# Reading a minibinder interface on UBC9

The surface that matters here is a mixed one. A positively charged helix face lies beside a loop with an exposed aromatic ring, then come the edges of several strands, and the end of the chain lies close by. The target is UBC9, the E2 enzyme that passes SUMO to its substrates, and the binder is a small protein of three helices. Everything said about binding below rests on a computed estimate of the interface, and the structures are models too; nothing has been measured.

Target, UBC9: MSGIALSRLAQERKAWRKDHPFGFVAVPTKNPDGTMNLMNWECAIPGKKGVRGAAGLLPLGIPAVRDSHPCKFEPPLFHPNVYPSGTVCLSILEEDKDWRPAITIKQILLGIQELLNEPNIQDPAQAEAYTIYCQNRVEYEKRVRAQAKKFAPS

Starting binder: NDAGISPDAFVLAAIQLEFDFRDEGDAGEKRRIREEYLRIASRLAKKDPALAERYRRRMERLAQ

Predicted starting complex, target first:
């Protein structure tokens, strides 16, 4: 882990605390010794207004500037672009596609929010949600609403 | 519009601010975080006063 990556993540932490999209959560996890782990963030993404969406907590690892950032729903989310492992399939998260070192936590979370509201049928990541999305949109939307209730904050 | 704060969005925003409050060492910044928290709770109170009061009490306990 380089000092440049740590400095950049400290800057993102400061920026997020000062100004972030309303209803989004991004909090660094803690190391076993109780200090802040800037390399792994727990996040929550609200649904977009007027569009069905899901809120969830994503453990977010933001490694050095050269690595992609794994984003994972725990538990795994019912969504065509989320792998059975919970990992989000999104081009801006993939080092061999659209990932750039300058991509911010804010941009990642906004991109995931958009994906949750508009599945990309070109990149299916799980058979169950993809099949239902393509074959029975009424059932898909029912499953999404039920899931959103499960993940609603208390 | 102030009257439009969703309860779910409020709870998420409050969770973020509670984390920031616990983690902040500077007294001035803690006051800013607490003030922002209470500001959004006041906006929610127009729609869901019981939830707003519950979260105000959460911040009171954190500030002790």
């Amino acid at each position: 882990m380089s000092g440049i990556a740590l400095s950049r993540l400290a800057q993102e932490r400061k920026a997020w605390r000062k100004d972030h999209p309303f209803g989004f959560v991004a909090v660094p996890t803690k190391n076993p010794d109780g200090t802040m782990n800037l390399m792994n963030w727990e996040c929550a993404i609200p649904g977009k207004k007027g569009v069905r969406g899901a809120a969830g907590l994503l453990p977010l690892g933001i490694p050095a500037v050269r690595d992609s950032h794994p984003c994972k729903f725990e538990p795994p989310l019912f969504h065509p672009n989320v792998y059975p492992s919970g990992t989000v399939c999104l081009s801006i998260l993939e080092e061999d596609k659209d990932w750039r070192p300058a991509i911010t936590i804010k941009q990642i979370l906004l991109g995931i929010q958009e994906l949750l509201n508009e599945p990309n049928i070109q990149d299916p990541a799980q058979a169950e949600a993809y099949t239902i999305y393509c074959q029975n949109r009424v059932e898909y939307e029912k499953r999404v609403r039920a899931q959103a209730k499960k993940f609603a904050p208390s | 519009n102030d009257a439009g704060i969703s309860p779910d969005a409020f709870v998420l925003a409050a969770i973020q601010l509670e984390f920031d409050f616990r983690d902040e060492g500077d007294a001035g910044e803690k006051r800013r975080i607490r003030e922002e928290y209470l500001r959004i709770a006041s906006r929610l109170a127009k729609k869901d006063p019981a939830l707003a009061e519950r979260y105000r009490r959460r911040m009171e306990r954190l500030a002790q």

On the target, R13, W16 and R17 belong to the helix, H20, F22 and G23 to the loop, and V25, A26, V27, M36 and P46 to strands. P153 and S154 end the chain shown.

The binder's first helix does most of the work. Its A9 and A13 pack on the target's F22, its L12 sits over G23, V25, A44, P46 and P153, and its Q16 hydrogen-bonds to W16 and to the backbone of A26. Further along, F19 covers V27 and M36, while D20 and D23 form salt bridges with R13. Just past the helix, E24 pairs with R17. The second helix contributes I40, on F22, and the third contributes R54 and Y55, both hydrogen-bonded to the backbone of S154.

Each candidate below is compared with the template, meaning the best design so far.

## 1. A9E

The A9E candidate is predicted to bind the target far less tightly than the template, which stays as it was. In the template, A9 is a small apolar residue in helix 1 resting on the target's F22. E9 is longer and negatively charged, but the model gives no dependable placement for it, so the contacts cannot explain the size of the drop.

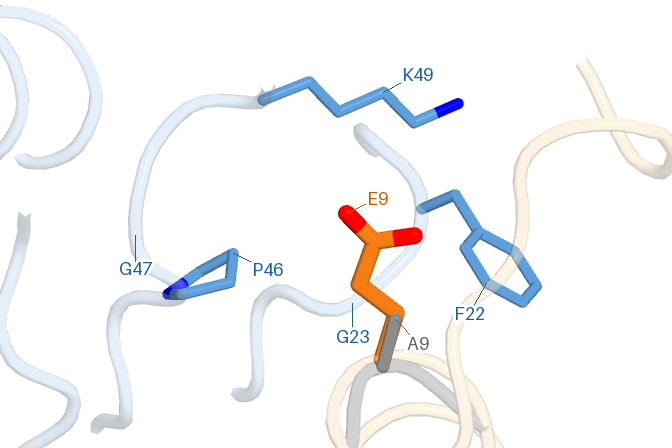
A9E laid onto the template's pose, with the old side chain gray, the new one orange and the target's F22, G23, P46, G47 and K49 blue. Each close-up shows one of several predicted models, with close polar atoms joined by dashes; the discussion ignores those that don't recur across predictions.

## 2. L12K

L12K behaves, by prediction, as a badly compromised binder, and it is set aside. L12 lies mid-helix against the target's G23, V25, A44, P46 and P153, a largely apolar patch. No trustworthy pose emerges for K12. The likely problem is a positive charge placed where the surroundings offer mostly apolar surface.

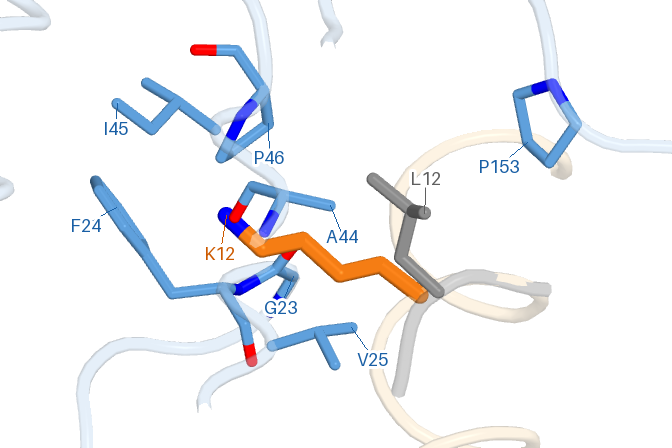
L12K laid onto the template's pose, with the target's G23, F24, V25, A44, I45, P46 and P153.

## 3. D8N and R54E

Following D8N and R54E, the binder is predicted to hold the target much more weakly, so neither mutation is kept. D8 packs on the target's P153, and R54, in helix 3, hydrogen-bonds to the backbone of S154. Neither new contact can be read with confidence. R54E reverses a charge and may cost that hydrogen bond, but the pair cannot be separated.

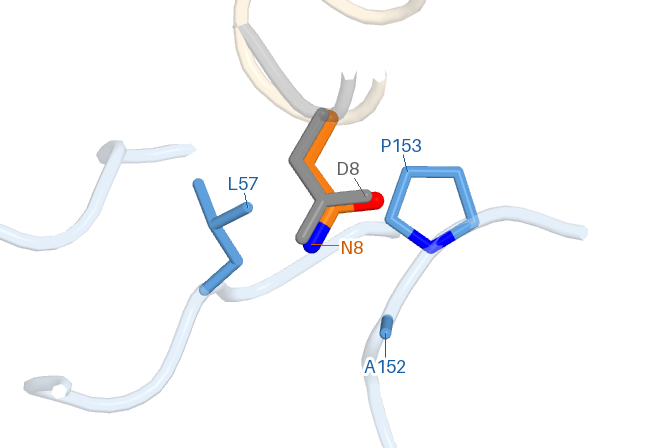
D8N, with the target's L57, A152 and P153.

## 4. L12G

L12G leaves the binder's predicted hold on the target tighter than the template's, and the mutation is carried forward. The broad packing of L12 is gone, and G12 only grazes the target's G23, F24 and V25. Nearby, the binder's I15 now packs on V25, while Q16 gives up its own contact there. Removing bulk at position 12 may let I15 settle against V25.

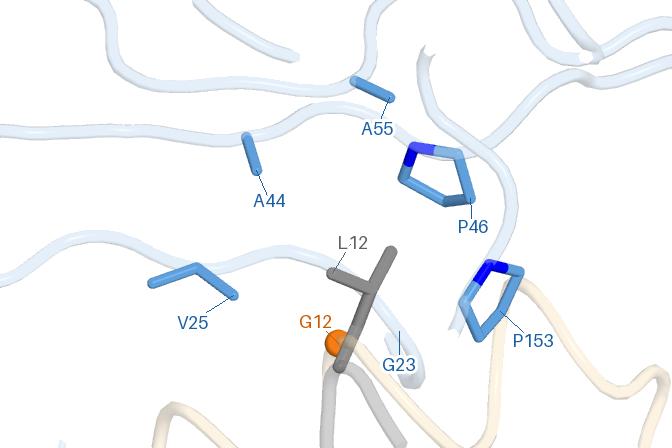
L12G, with the target's G23, V25, A44, P46, A55 and P153.

## 5. D8T and A14L

The takeaway for D8T with A14L is that predicted binding improves, and both mutations join the template. D8 had only a slight contact with the target's P153; T8 packs on G56 and L57. Position 14 has no steady target contact before or after. F10 gains packing on F22, and F19 loses its contact with R13. An uncharged T8 plausibly suits L57 better than an acid does, though A14L is not ruled out as a contributor.

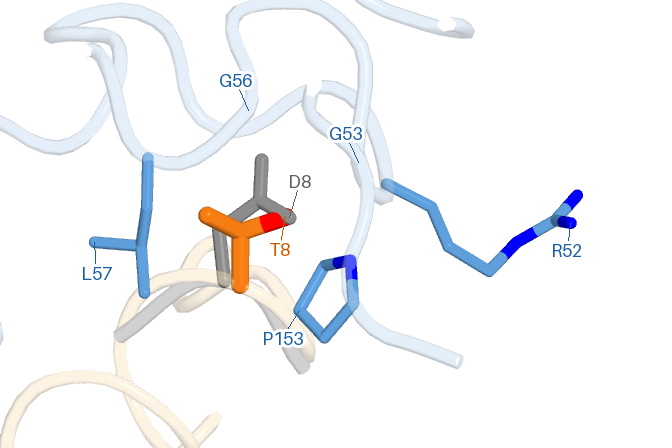
D8T, with the target's R52, G53, G56, L57 and P153.

## 6. G12P and D23V

The candidate with G12P and D23V looks like a much worse binder than the template in the prediction, and the template stands. G12 makes only light contact with the target's G23, F24, V25 and L57, whereas D23 forms salt bridges with R13 and R17. Neither replacement has a reliable pose. Proline fits poorly within a helix, which may be part of the trouble, but V23 changed at the same time.

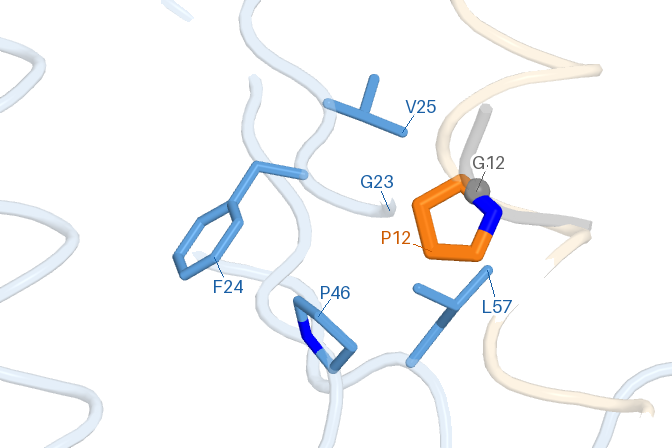
G12P laid onto the template's pose, with the target's G23, F24, V25, P46 and L57.

## 7. E24K and I40V

With E24K and I40V, the candidate is predicted to bind the target far less tightly than the template, and both are dropped. E24 pairs with the target's R17, and I40, in helix 2, packs on F22. The model does not settle either new side chain. K24 would bring a positive charge towards the positive R17, a likely source of repulsion, but I40V may share the blame.

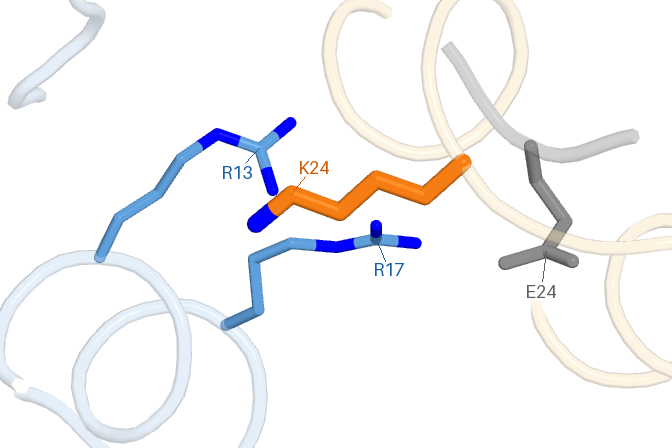
E24K laid onto the template's pose, with the target's R13 and R17.

## 8. Q16L and I40L

Q16L with I40L behaves as a severely compromised binder in the prediction, and the template is unchanged. The binder's Q16 hydrogen-bonds to the target's W16 and to the backbone of A26, and also packs on H20. Its replacement has no dependable pose. Leucine's side chain cannot form hydrogen bonds, which probably hurts here, though I40L is not excluded as a cause.

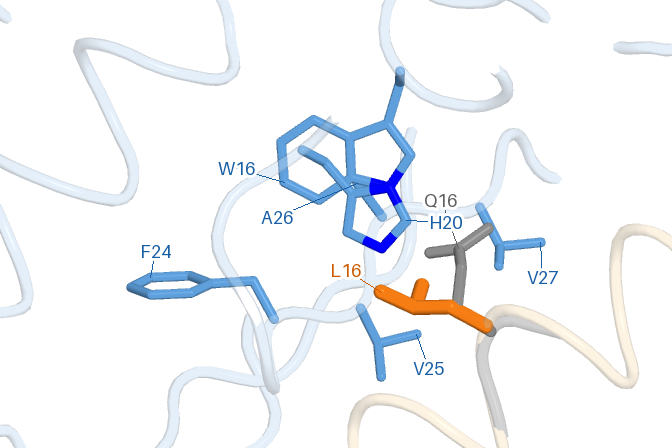
Q16L laid onto the template's pose, with the target's W16, H20, F24, V25, A26 and V27.

## 9. Q16L and R54N

Following Q16L and R54N, predicted binding is much weaker, and neither mutation is retained. Q16L again puts an apolar side chain where Q16 bonds to the target's W16 and the A26 backbone. R54N shortens a residue that packs on S154 and hydrogen-bonds to its backbone. Lost polar contacts are a reasonable inference, but with no clear pose the shares cannot be assigned.

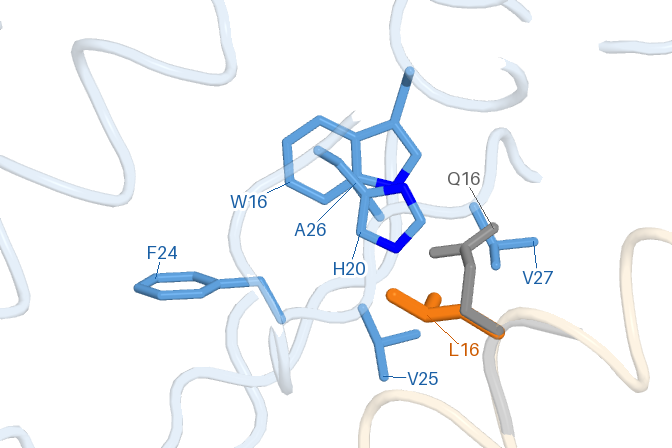
Q16L laid onto the template's pose, with the target's W16, H20, F24, V25, A26 and V27.

## 10. S6K and A9G

S6K and A9G leave the binder's predicted hold on the target far looser than the template's, so the template remains. S6 sits in the loop before helix 1 without a steady target contact, while A9 packs on F22. Neither new residue is placed reliably. G9 has no side chain with which to cover F22, a possible factor, but S6K came with it.

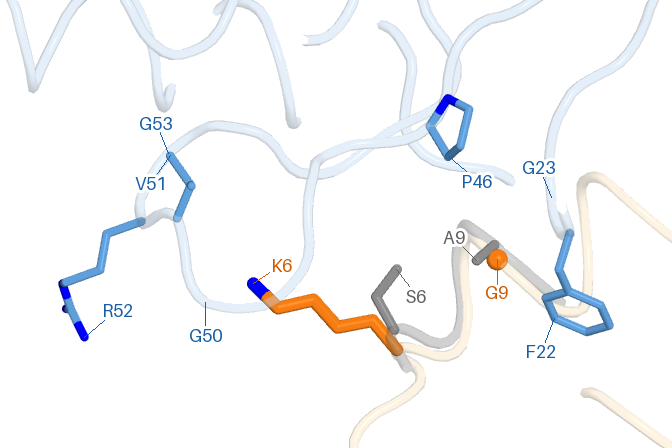
A9G and S6K, with the target's F22, G23, P46, G50, V51, R52 and G53.

## 11. D23N and I40M

The takeaway for D23N with I40M is that predicted binding deteriorates sharply; the template is kept. D23 forms salt bridges with the target's R13 and R17, and I40 packs on F22. The model offers no firm contacts for N23 or M40. N23 lacks the charge to pair with the arginines and has little apolar surface to offer instead, but the effect of I40M is mixed in.

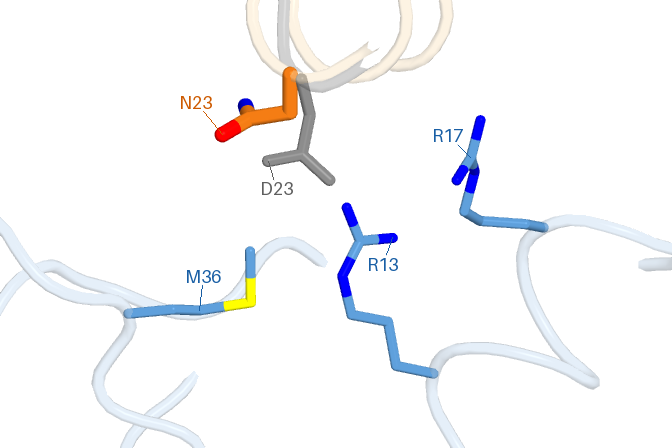
D23N, with the target's R13, R17 and M36.

## 12. E24A

The E24A candidate looks like a worse binder than the template, according to the prediction, and is not adopted. It changes nothing else, so the comparison is clean. E24 holds a salt bridge with the target's R17, and A24 reaches nothing steadily. Loss of that charge pairing is the natural explanation.

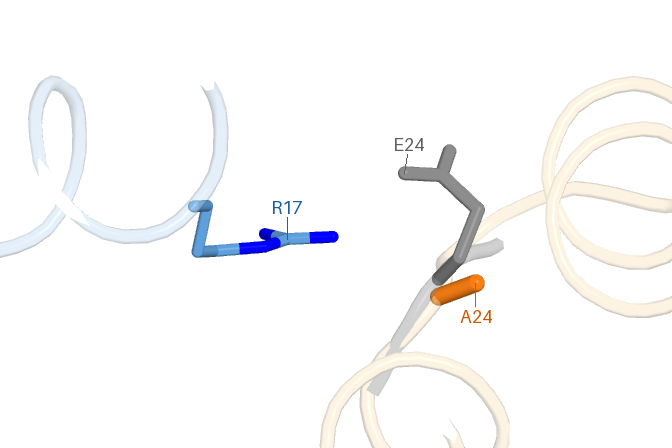
E24A, with the target's R17.

## 13. S6G and A9F

The candidate carrying S6G and A9F is predicted to bind the target less tightly than the template, which is retained. Position 6 makes no steady target contact in either version. F9, however, packs on F22, G23, P46, G47 and K48, where A9 touched F22 alone. The added contacts do not explain the loss.

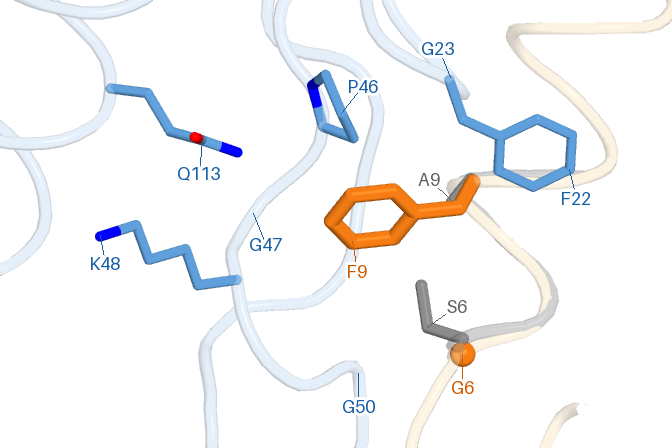
A9F and S6G, with the target's F22, G23, P46, G47, K48, G50 and Q113.

## 14. G12M

G12M behaves as a compromised binder in the prediction, and G12 stays. M12 packs on the target's G23, A44, I45 and P46, far more than glycine manages. Meanwhile the binder's I15 leaves V25 for P153, and Y55 gains a hydrogen bond to the backbone of S154. The extra bulk at position 12 may be what displaces I15 from V25.

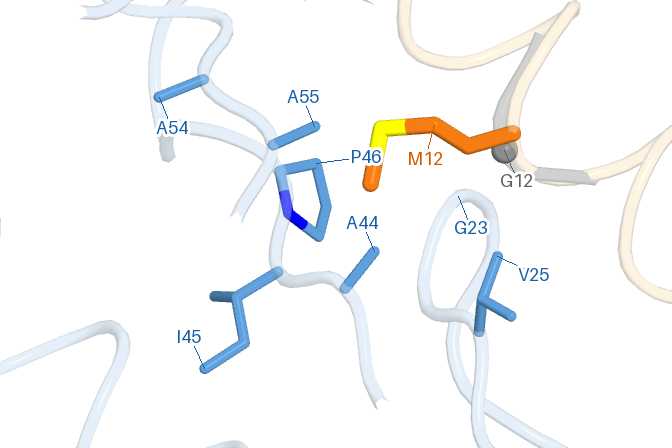
G12M, with the target's G23, V25, A44, I45, P46, A54 and A55.

## 15. F10L and L51F

Following F10L and L51F, the binder is predicted to hold the target much more weakly, and both are discarded. L10 still packs on the target's F22, as F10 did. In helix 3, L51 had only a faint contact with P153 and S154, while F51 packs on both. The contacts look no poorer, so they leave this large drop unexplained.

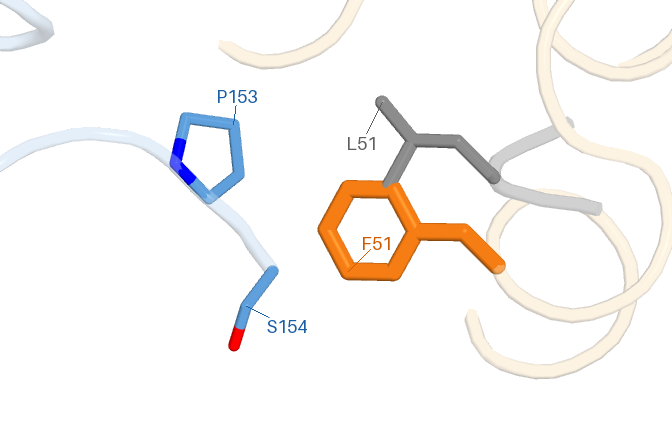
L51F, with the target's P153 and S154.

## 16. A9E and D23W

A9E and D23W together leave the binder's predicted hold on the target tighter than the template's, and both are carried forward. E9 packs on F22, G23 and P46. W23 gives up the salt bridges with R13 and R17 and packs on K30, T35 and M36 instead. T8 also gains packing on A55 and a hydrogen bond to its backbone. The large aromatic surface of W23 may repay the lost charge pairing, but the two mutations are not separated.

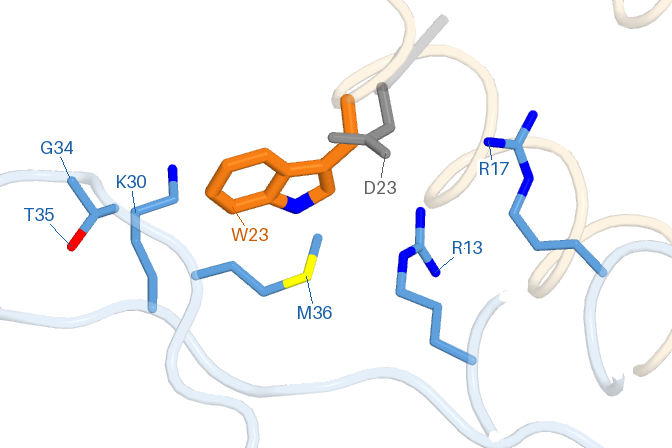
D23W, with the target's R13, R17, K30, G34, T35 and M36.

## 17. F19L and E29R

The takeaway for F19L with E29R is that predicted binding deteriorates badly, and the template holds. L19 keeps the packing on the target's V27, and R29 loses a slight contact with R17. Q16 gains V25, but T8 loses its packing on A55 and P153 and its hydrogen bond to the A55 backbone. Those losses at T8 may contribute, though neither mutation can be singled out.

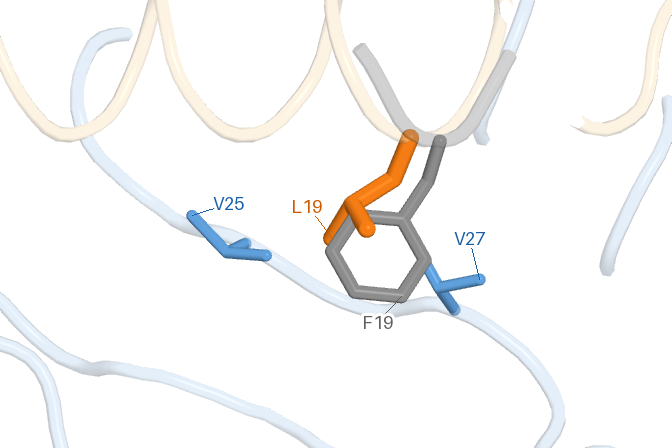
F19L, with the target's V25 and V27.

## 18. L51R and R54M

The candidate with L51R and R54M looks like a worse binder than the template in the prediction, and it goes no further. L51 packs on the target's P153 and S154, but R51 finds no steady contact, and M54 only skims S154. T8 loses P46, A55 and its hydrogen bond, while I15 gains P153 and Y55 bonds to the S154 backbone. Replacing apolar L51 with a charged residue probably costs packing on P153, but R54M is tied up in the result.

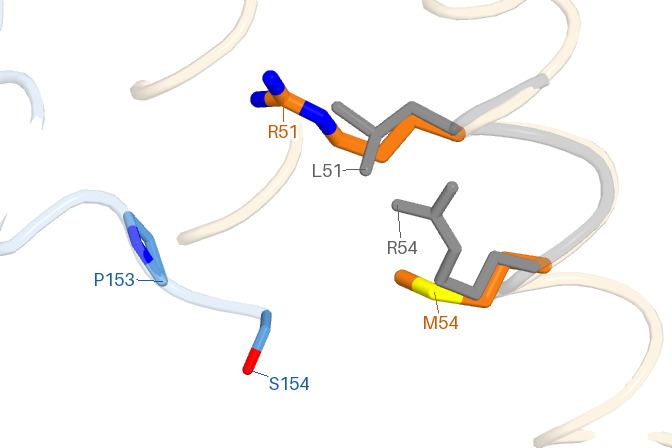
L51R and R54M, with the target's P153 and S154.

## 19. W23F

The W23F candidate is predicted to bind the target less tightly than the template, so W23 stays. This is a single change between two aromatic residues. F23 still packs on the target's K30 and M36 but no longer on T35. Its smaller ring offers less surface, which fits the weaker prediction.

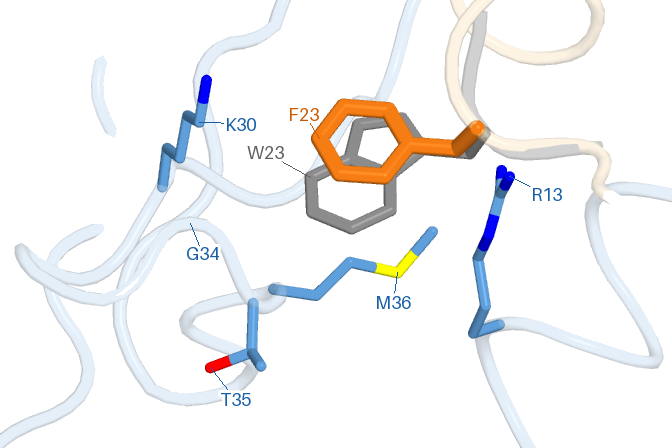
W23F, with the target's R13, K30, G34, T35 and M36.

## The final design

The best design overall is the candidate with A9E and D23W, built on L12G, D8T and A14L. It is predicted to bind far better than the starting design.

Final binder: NDAGISPTEFVGALIQLEFDFRWEGDAGEKRRIREEYLRIASRLAKKDPALAERYRRRMERLAQ

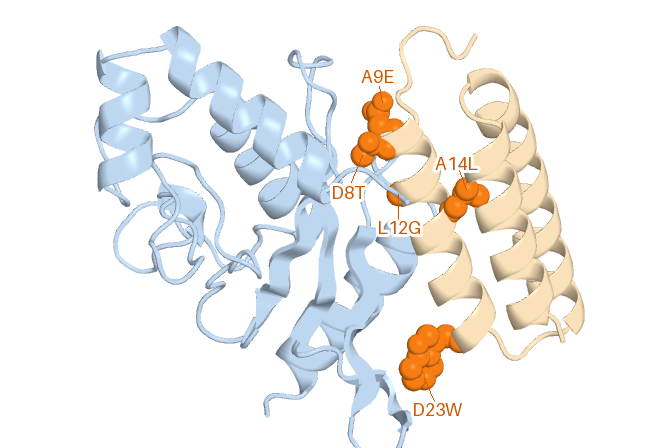
The whole final complex, with the target pale blue, the binder pale orange and the side chains that differ from the start shown as orange spheres.

## What this target wants from a binder

The predictions favor a first helix that changes character along its length. At position 8, a small uncharged T is favored near A55, G56 and L57, although it arrived together with A14L. Position 12 gives the clearest lesson about size: G improves the prediction, while M, despite more contacts, worsens it. K fares badly there too, and P failed alongside another change. More packing at one position is not automatically a gain.

At position 16, keep a side chain that can hydrogen-bond to the target's W16 and the A26 backbone; both candidates with L there fell far, each with a second mutation. At position 23, a broad aromatic is favored over K30, T35 and M36, and W is preferred to F. At position 24, a negative charge facing R17 is worth keeping: A is worse on its own, and K failed badly in a pair.

Other lessons are less certain. E at position 9 fails alone in the starting design yet appears in the best one beside W23, so its value seems to depend on context. I40 on F22, and L51 and R54 near the chain end, are best left alone, since every candidate that altered them lost ground, but always with another mutation present. The predictions advise against placing positive charge near R17 or in the apolar patch around position 12, and against giving up the hydrogen bonds of Q16.